# Side-chain replacements in a nanobody against a bacterial anti-sigma factor antagonist

The target, an anti-sigma factor antagonist: MTEDTSAVQLEKISPGHYILKGQLSFKSVPEFWTKNREVFFADKSDSLDIDLSQLGRSDSSGLALLVEWYREAEMQNKKITFFNLPSQMYDIARISGLNDVLPLALRSS

The starting nanobody: QVQLQESGGGLVQAGGSLRLSCTVSGRTDRFDPMGWFRQAAGKGREFVAAMLWGFNLAYHTDSVKGRFTISKDSAKNTMYLQMNSLKPEDTAVYYCAHSKSALLELDPSYIDNWGQGTQVTVSS

Predicted starting complex, target first:
């Protein structure tokens, strides 16, 4: 089977600042979340800035990840912001009704 | 308290289609996952599809992707599962489900509210 199974990579730049790389897919997203959720919320920063500029193509499962990340950050009283959402993911967010709800930033790098 | 009422199950020939409905009442949050699980005889409940109640974001298990479509009608407080190209292996009791937990948690133990279930039987 030649499905895209590229590993999703999380890179911590500094406290509260992360870069997400790779491709988000139905199979990779739940596994990524399970492995990494504790790391995000053990970070001492009160805010999480997630740079998405290096993500490849994604489907609705990628948006599901962002929704879950946002929900968990709210539960943990951390402010989260997703920077540089790729245009294809933004289109999915708009169709889904999420573009004005998710904490998306338009800041270029 | 969220209450869920399924309808639309029945007997259908292989290759046929069926549409399940789940009427939702009670207080929900727009970020709450709503979805469908199924249970075949002798097996545990398995995830089929989910969506966020307030949005059009959907998530399907691989075995039904392309054949089943989850959707909603917000004016009727009703969630749907359109099942096309049905196979005998799809025979199961289908449950509507609601959770305050995570869209990405596919384990039945994360479900806060279940419907009563509706039988779908696909004959060859």
């Amino acid at each position: 089977m030649t499905e895209d199974t590229s590993a999703v990579q999380l890179e911590k730049i500094s406290p509260g600042h992360y870069i997400l790389k790779g491709q988000l897919s139905f199979k990779s997203v739940p596994e990524f979340w399970t492995k990494n959720r504790e790391v995000f919320f053990a970070d001492k920063s009160d805010s999480l800035d997630i740079d998405l500029s290096q993500l490849g193509r994604s489907d609705s499962s990628g948006l599901a990840l962002l929704v879950e990340w946002y929900r968990e950050a709210e539960m943990q009283n951390k402010k989260i912001t997703f920077f540089n959402l790729p245009s294809q993911m933004y289109d999915i967010a708009r169709i889904s009704g999420l573009n004005d709800v998710l904490p998306l930033a338009l800041r270029s790098s | 308290q969220v209450q869920l009422q399924e309808s639309g199950g029945g007997l259908v020939q292989a290759g046929g289609s069926l549409r399940l409905s789940c009427t939702v009442s009670g207080r929900t949050d727009r970020f709450d996952p709503m979805g469908w699980f199924r249970q075949a005889a002798g097996k545990g409940r398995e995830f089929v599809a989910a969506m966020l109640w307030g949005f059009n974001l959907a998530y399907h298990t691989d075995s039904v992707k392309g054949r089943f479509t989850i959707s909603k009608d917000s004016a009727k407080n009703t969630m749907y599962l359109q099942m096309n190209s049905l196979k005998p292996e799809d025979t199961a009791v289908y449950y509507c489900a609601h959770s305050k937990s995570a869209l990405l948690e596919l384990d039945p133990s994360y479900i806060d509210n279940w419907g009563q279930g509706t039988q779908v039987t696909v004959s060859s």

The site was mostly helical. Target L63, A64, V67, L98 and V101 formed a hydrophobic surface, joined by aromatic F26 and W33, polar S60 and S96, and charged E68 and R71. The nanobody met it with all three binding loops, CDR1, CDR2 and CDR3.

All structures and binding outcomes here are computational predictions, not measurements. Residues are numbered sequentially along each chain, without an antibody scheme. Each variant was made from, and compared with, the best design so far, called the working design.

## R30G

R30G in CDR1 was strongly disfavored by the calculation. The arginine had rested against target V101, and the variant could not be placed reliably. Glycine removes the side chain and frees the backbone, so a looser loop may have been responsible.

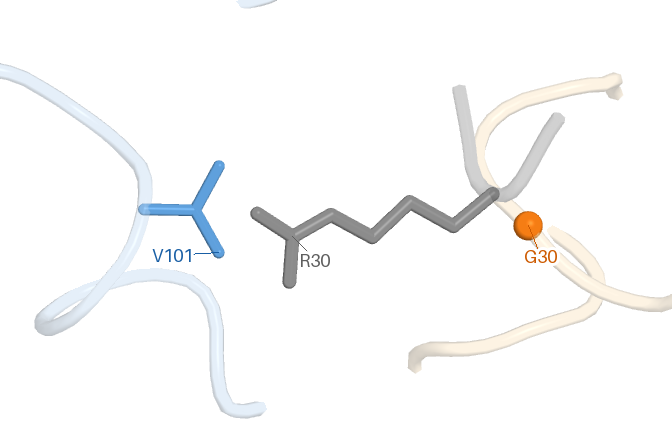
R30G beside target V101, with the old side chain gray, the new residue orange and the target blue. Throughout, dashed lines are the polar contacts of just the one model drawn; only those that persist from model to model count as bonds in the text.

## F55I and K100E

F55I in CDR2 combined with K100E in CDR3 was disfavored by the calculation. Binder F55 had covered target G97, L98 and V101, whereas isoleucine reached only L98. Binder position 100 kept its backbone hydrogen bond to target R71, but binder F31 and N56 lost their backbone bonds. Reduced hydrophobic coverage was a plausible cause, though inseparable from the charge reversal.

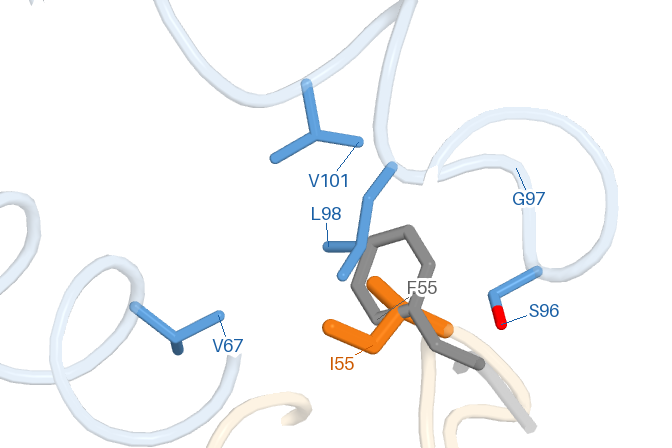
F55I with target V67, S96, G97, L98 and V101.

## F31Q

The CDR1 replacement F31Q was heavily disfavored. The ring had lain against target V67, Y70, R71 and V101, and with glutamine no dependable binding mode emerged. A polar amide probably suited this largely nonpolar patch poorly.

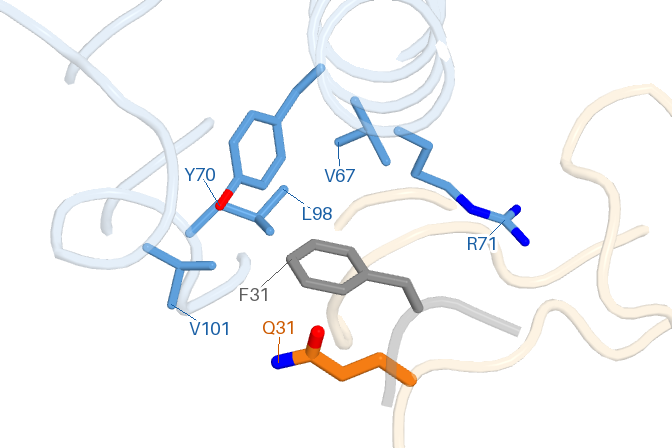
F31Q laid onto the earlier design's pose, with target V67, Y70, R71 and V101.

## D29S and S101D

Together, D29S in CDR1 and S101D in CDR3 were disfavored. Binder D29 had made no lasting contact, and S101 had only grazed target E68 and R71. Aspartate might have repelled target E68, but the variant's placement was uncertain and neither replacement was tested alone.

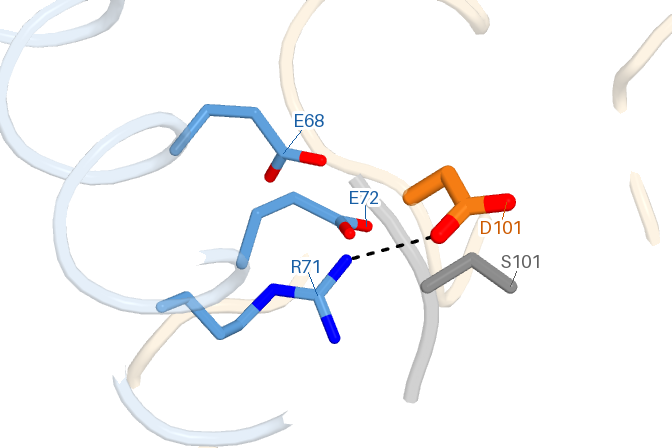
S101D near target E68, R71 and E72.

## L106P

L106P in CDR3 was favored by the calculation and entered the working design. Leucine had had no stable partner, whereas proline met target F26. Binder Y59 also gained contact with target D59, and binder L104 with target S60. Proline restricts the backbone and may have settled the loop against this side of the site. Some CDR1 contacts were lost, including that of binder R30 with target V101, so that contact alone seemed unlikely to explain R30G.

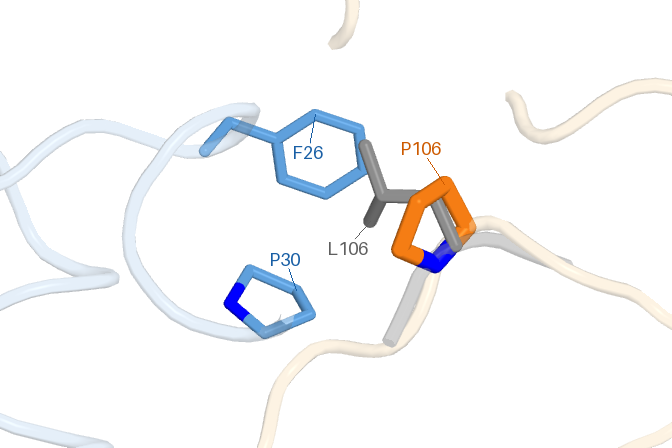
L106P with target F26 and P30, the old binder laid onto the new pose.

## Y59W

In CDR2, Y59W was disfavored by the calculation. Tyrosine had touched target F26 and D59, while tryptophan met target S61 and A64 instead. Binder L104 lost its contacts with target S60 and A64, suggesting that the larger ring crowded CDR3.

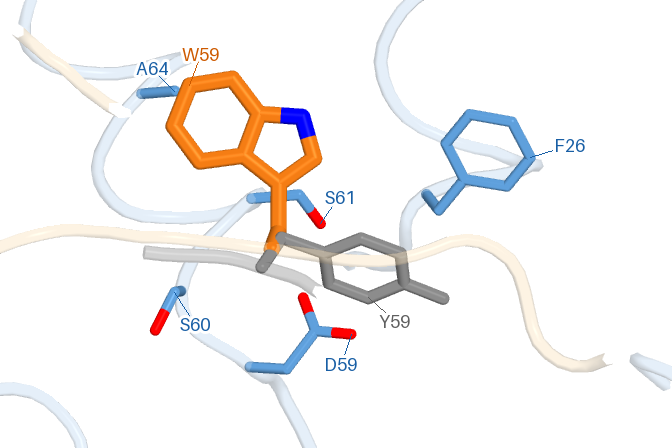
Y59W among target F26, D59, S61 and A64.

## A102L

A102L in CDR3 was disfavored by a wide margin. Alanine had fitted against target V67 and E68. Leucine kept the contact and backbone hydrogen bond with E68 but lost V67, and binder Y59 and L104 lost contacts too. The space against the helix probably accommodated only a small side chain.

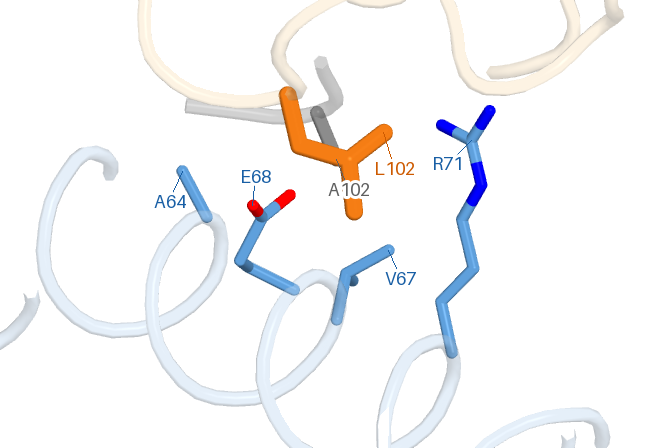
A102L beside target A64, V67, E68 and R71.

## N56D and E105N

The pairing of N56D in CDR2 with E105N in CDR3 was favored, and both were carried forward. Binder position 56 kept its backbone-to-backbone hydrogen bond with target S96, and position 105 stayed against target P30. A hydrogen bond appeared between binder S101 and target E68. Removing a negative charge from CDR3 may have eased its approach to that glutamate, but neither replacement could be credited alone.

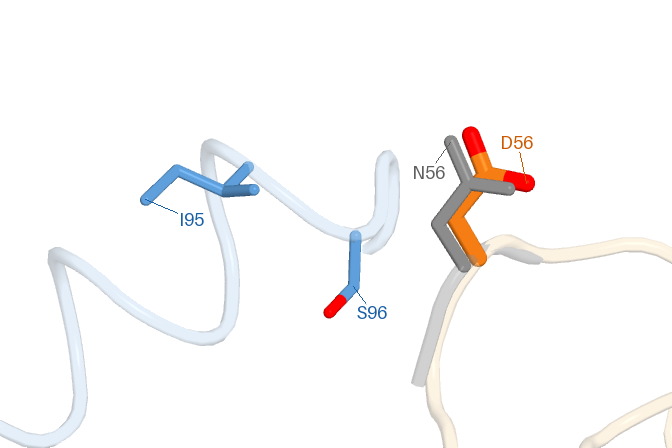
N56D with target I95 and S96.

## L104V and P106F

The CDR3 pair L104V and P106F was strongly disfavored by the calculation. Binder L104 had reached target F26, S60 and A64, whereas the shorter valine held no consistent contact. Phenylalanine at binder position 106 still met target F26. Lost reach, the loss of proline's rigidity, or both could have accounted for the result.

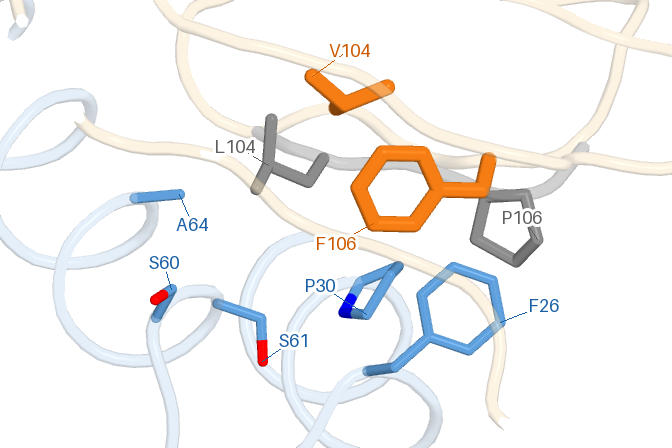
L104V and P106F with target F26, P30, S60 and A64.

## D56H

D56H was neither favored nor disfavored, and the working design kept aspartate. Histidine preserved the backbone bond to target S96 and also leaned against that residue. A main-chain bond needs no particular side chain, which may explain this tolerance.

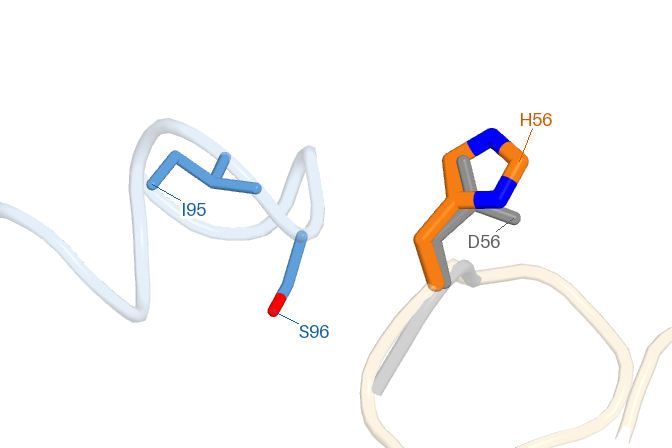
D56H next to target I95 and S96.

## L104W

L104W, which the calculation favored, joined the working design. Like leucine, tryptophan contacted target F26 and A64, but it also reached target S61 and formed a hydrogen bond to target S60. An indole offers a broad nonpolar face and an NH donor, a combination that probably suited this mix of hydrophobic residues and serines.

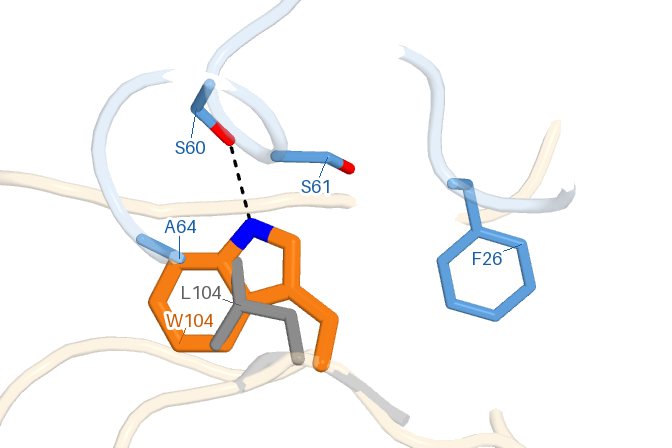
L104W among target F26, S60, S61 and A64.

## L103V

In CDR3, L103V was sharply disfavored. Valine retained leucine's contacts with target W33, L65 and E68 and added target V29 and P30. However, binder W104 lost its hydrogen bond to target S60, and binder L57 left target L98. A side chain branched close to the backbone may have repositioned the loop at its neighbors' expense.

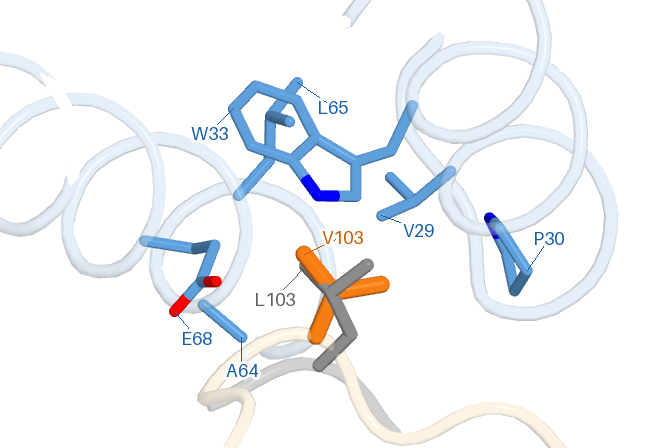
L103V with target V29, P30, W33, L65 and E68.

## Y59I

Y59I was disfavored by the calculation. Isoleucine held on to target F26 but not target D59. Binder L57 lost target A64, and binder W104 its hydrogen bond, suggesting that tyrosine had helped organize the surrounding interface.

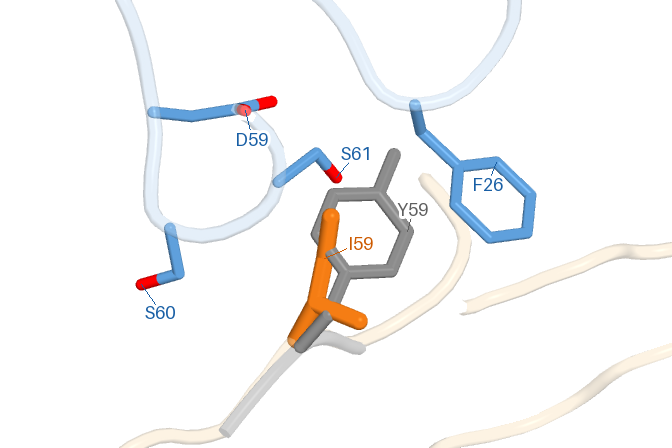
Y59I near target F26, D59, S60 and S61.

## R30N and D32R

The CDR1 variant carrying R30N and D32R was strongly disfavored. Binder R30 had only brushed target V101, while binder D32 had formed a salt bridge with target R71. No trustworthy complex was predicted afterward. Setting arginine opposite arginine was a likely liability, although R30N could also have contributed.

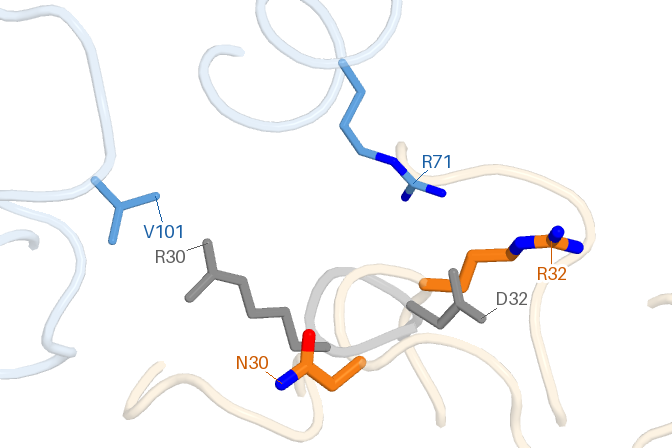
D32R and R30N laid onto the earlier design's pose, with target R71 and V101.

## Y59V

Y59V gave a variant that the calculation heavily disfavored. Like isoleucine, valine kept target F26 and lost target D59, and binder L57 again parted from target A64. The still smaller side chain may have filled even less of the space left by the ring.

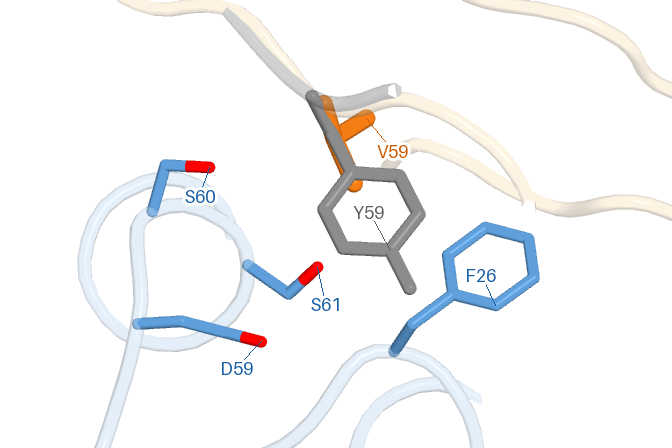
Y59V with target F26, D59, S60 and S61.

## D32P and L103I

Combining D32P with L103I was greatly disfavored. Proline removed the salt bridge to target R71, and isoleucine made the same contacts as valine had at binder position 103. The nanobody shifted, with binder F31 and L52 both leaving target V67. Either the missing charge or the altered loop shapes could have driven this movement.

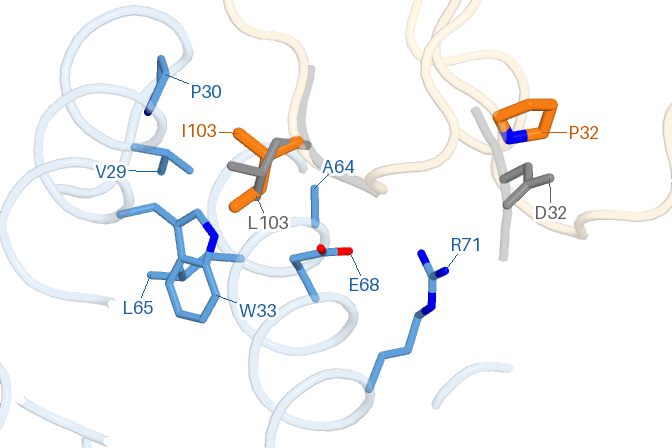
L103I and D32P with target W33, L65, E68 and R71.

## Y59M

Y59M was strongly disfavored by the calculation. Methionine touched target F26 and D59 just as tyrosine had, so the contacts did not explain the outcome.

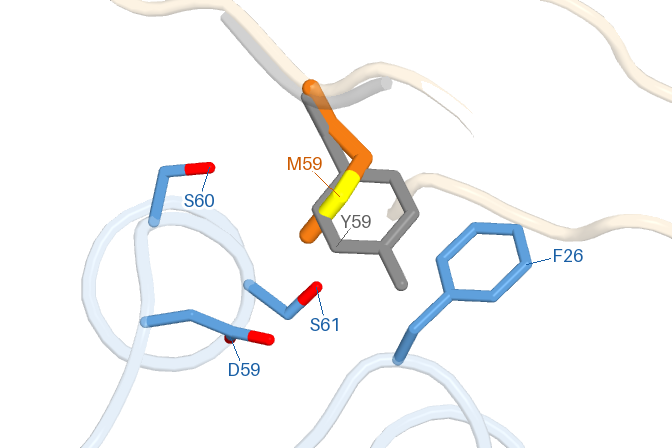
Y59M beside target F26, D59, S60 and S61.

## The design with N56D, L104W, E105N and L106P

The best design overall: QVQLQESGGGLVQAGGSLRLSCTVSGRTDRFDPMGWFRQAAGKGREFVAAMLWGFDLAYHTDSVKGRFTISKDSAKNTMYLQMNSLKPEDTAVYYCAHSKSALWNPDPSYIDNWGQGTQVTVSS

The calculation strongly favored this design over the starting nanobody, and its interface was predicted with confidence.

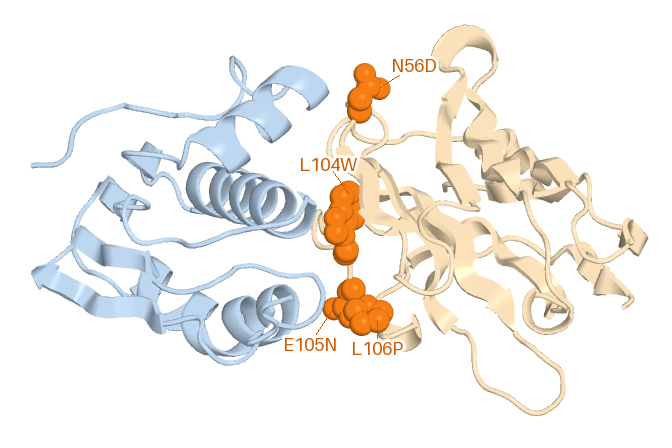
The whole final complex, with the target pale blue, the binder pale orange and side chains that differ from the start as orange spheres.

## What the target wanted

In CDR3, the predictions favored a small alanine at 102 against target V67 and E68, leucine at 103 beside target W33, tryptophan at 104 spanning target F26 and S60, and proline at 106. In CDR1, they favored aromatic F31 on the hydrophobic patch and R30 over glycine. They also supported keeping acidic D32 opposite target R71, though it was changed only in pairs.

In CDR2, tyrosine at 59 was preferred to every alternative tried, while position 56 tolerated a change of side chain. Binder F55 and L57 supplied hydrophobic cover around target L98, although the former was never changed alone and the latter never changed at all.

The predictions argued against extra bulk at binder position 102, branching near the backbone at 103, a polar side chain at 31 and, less certainly, a positive charge at 32. Touching more target residues was not enough, since a replacement also had to suit the rest of the interface.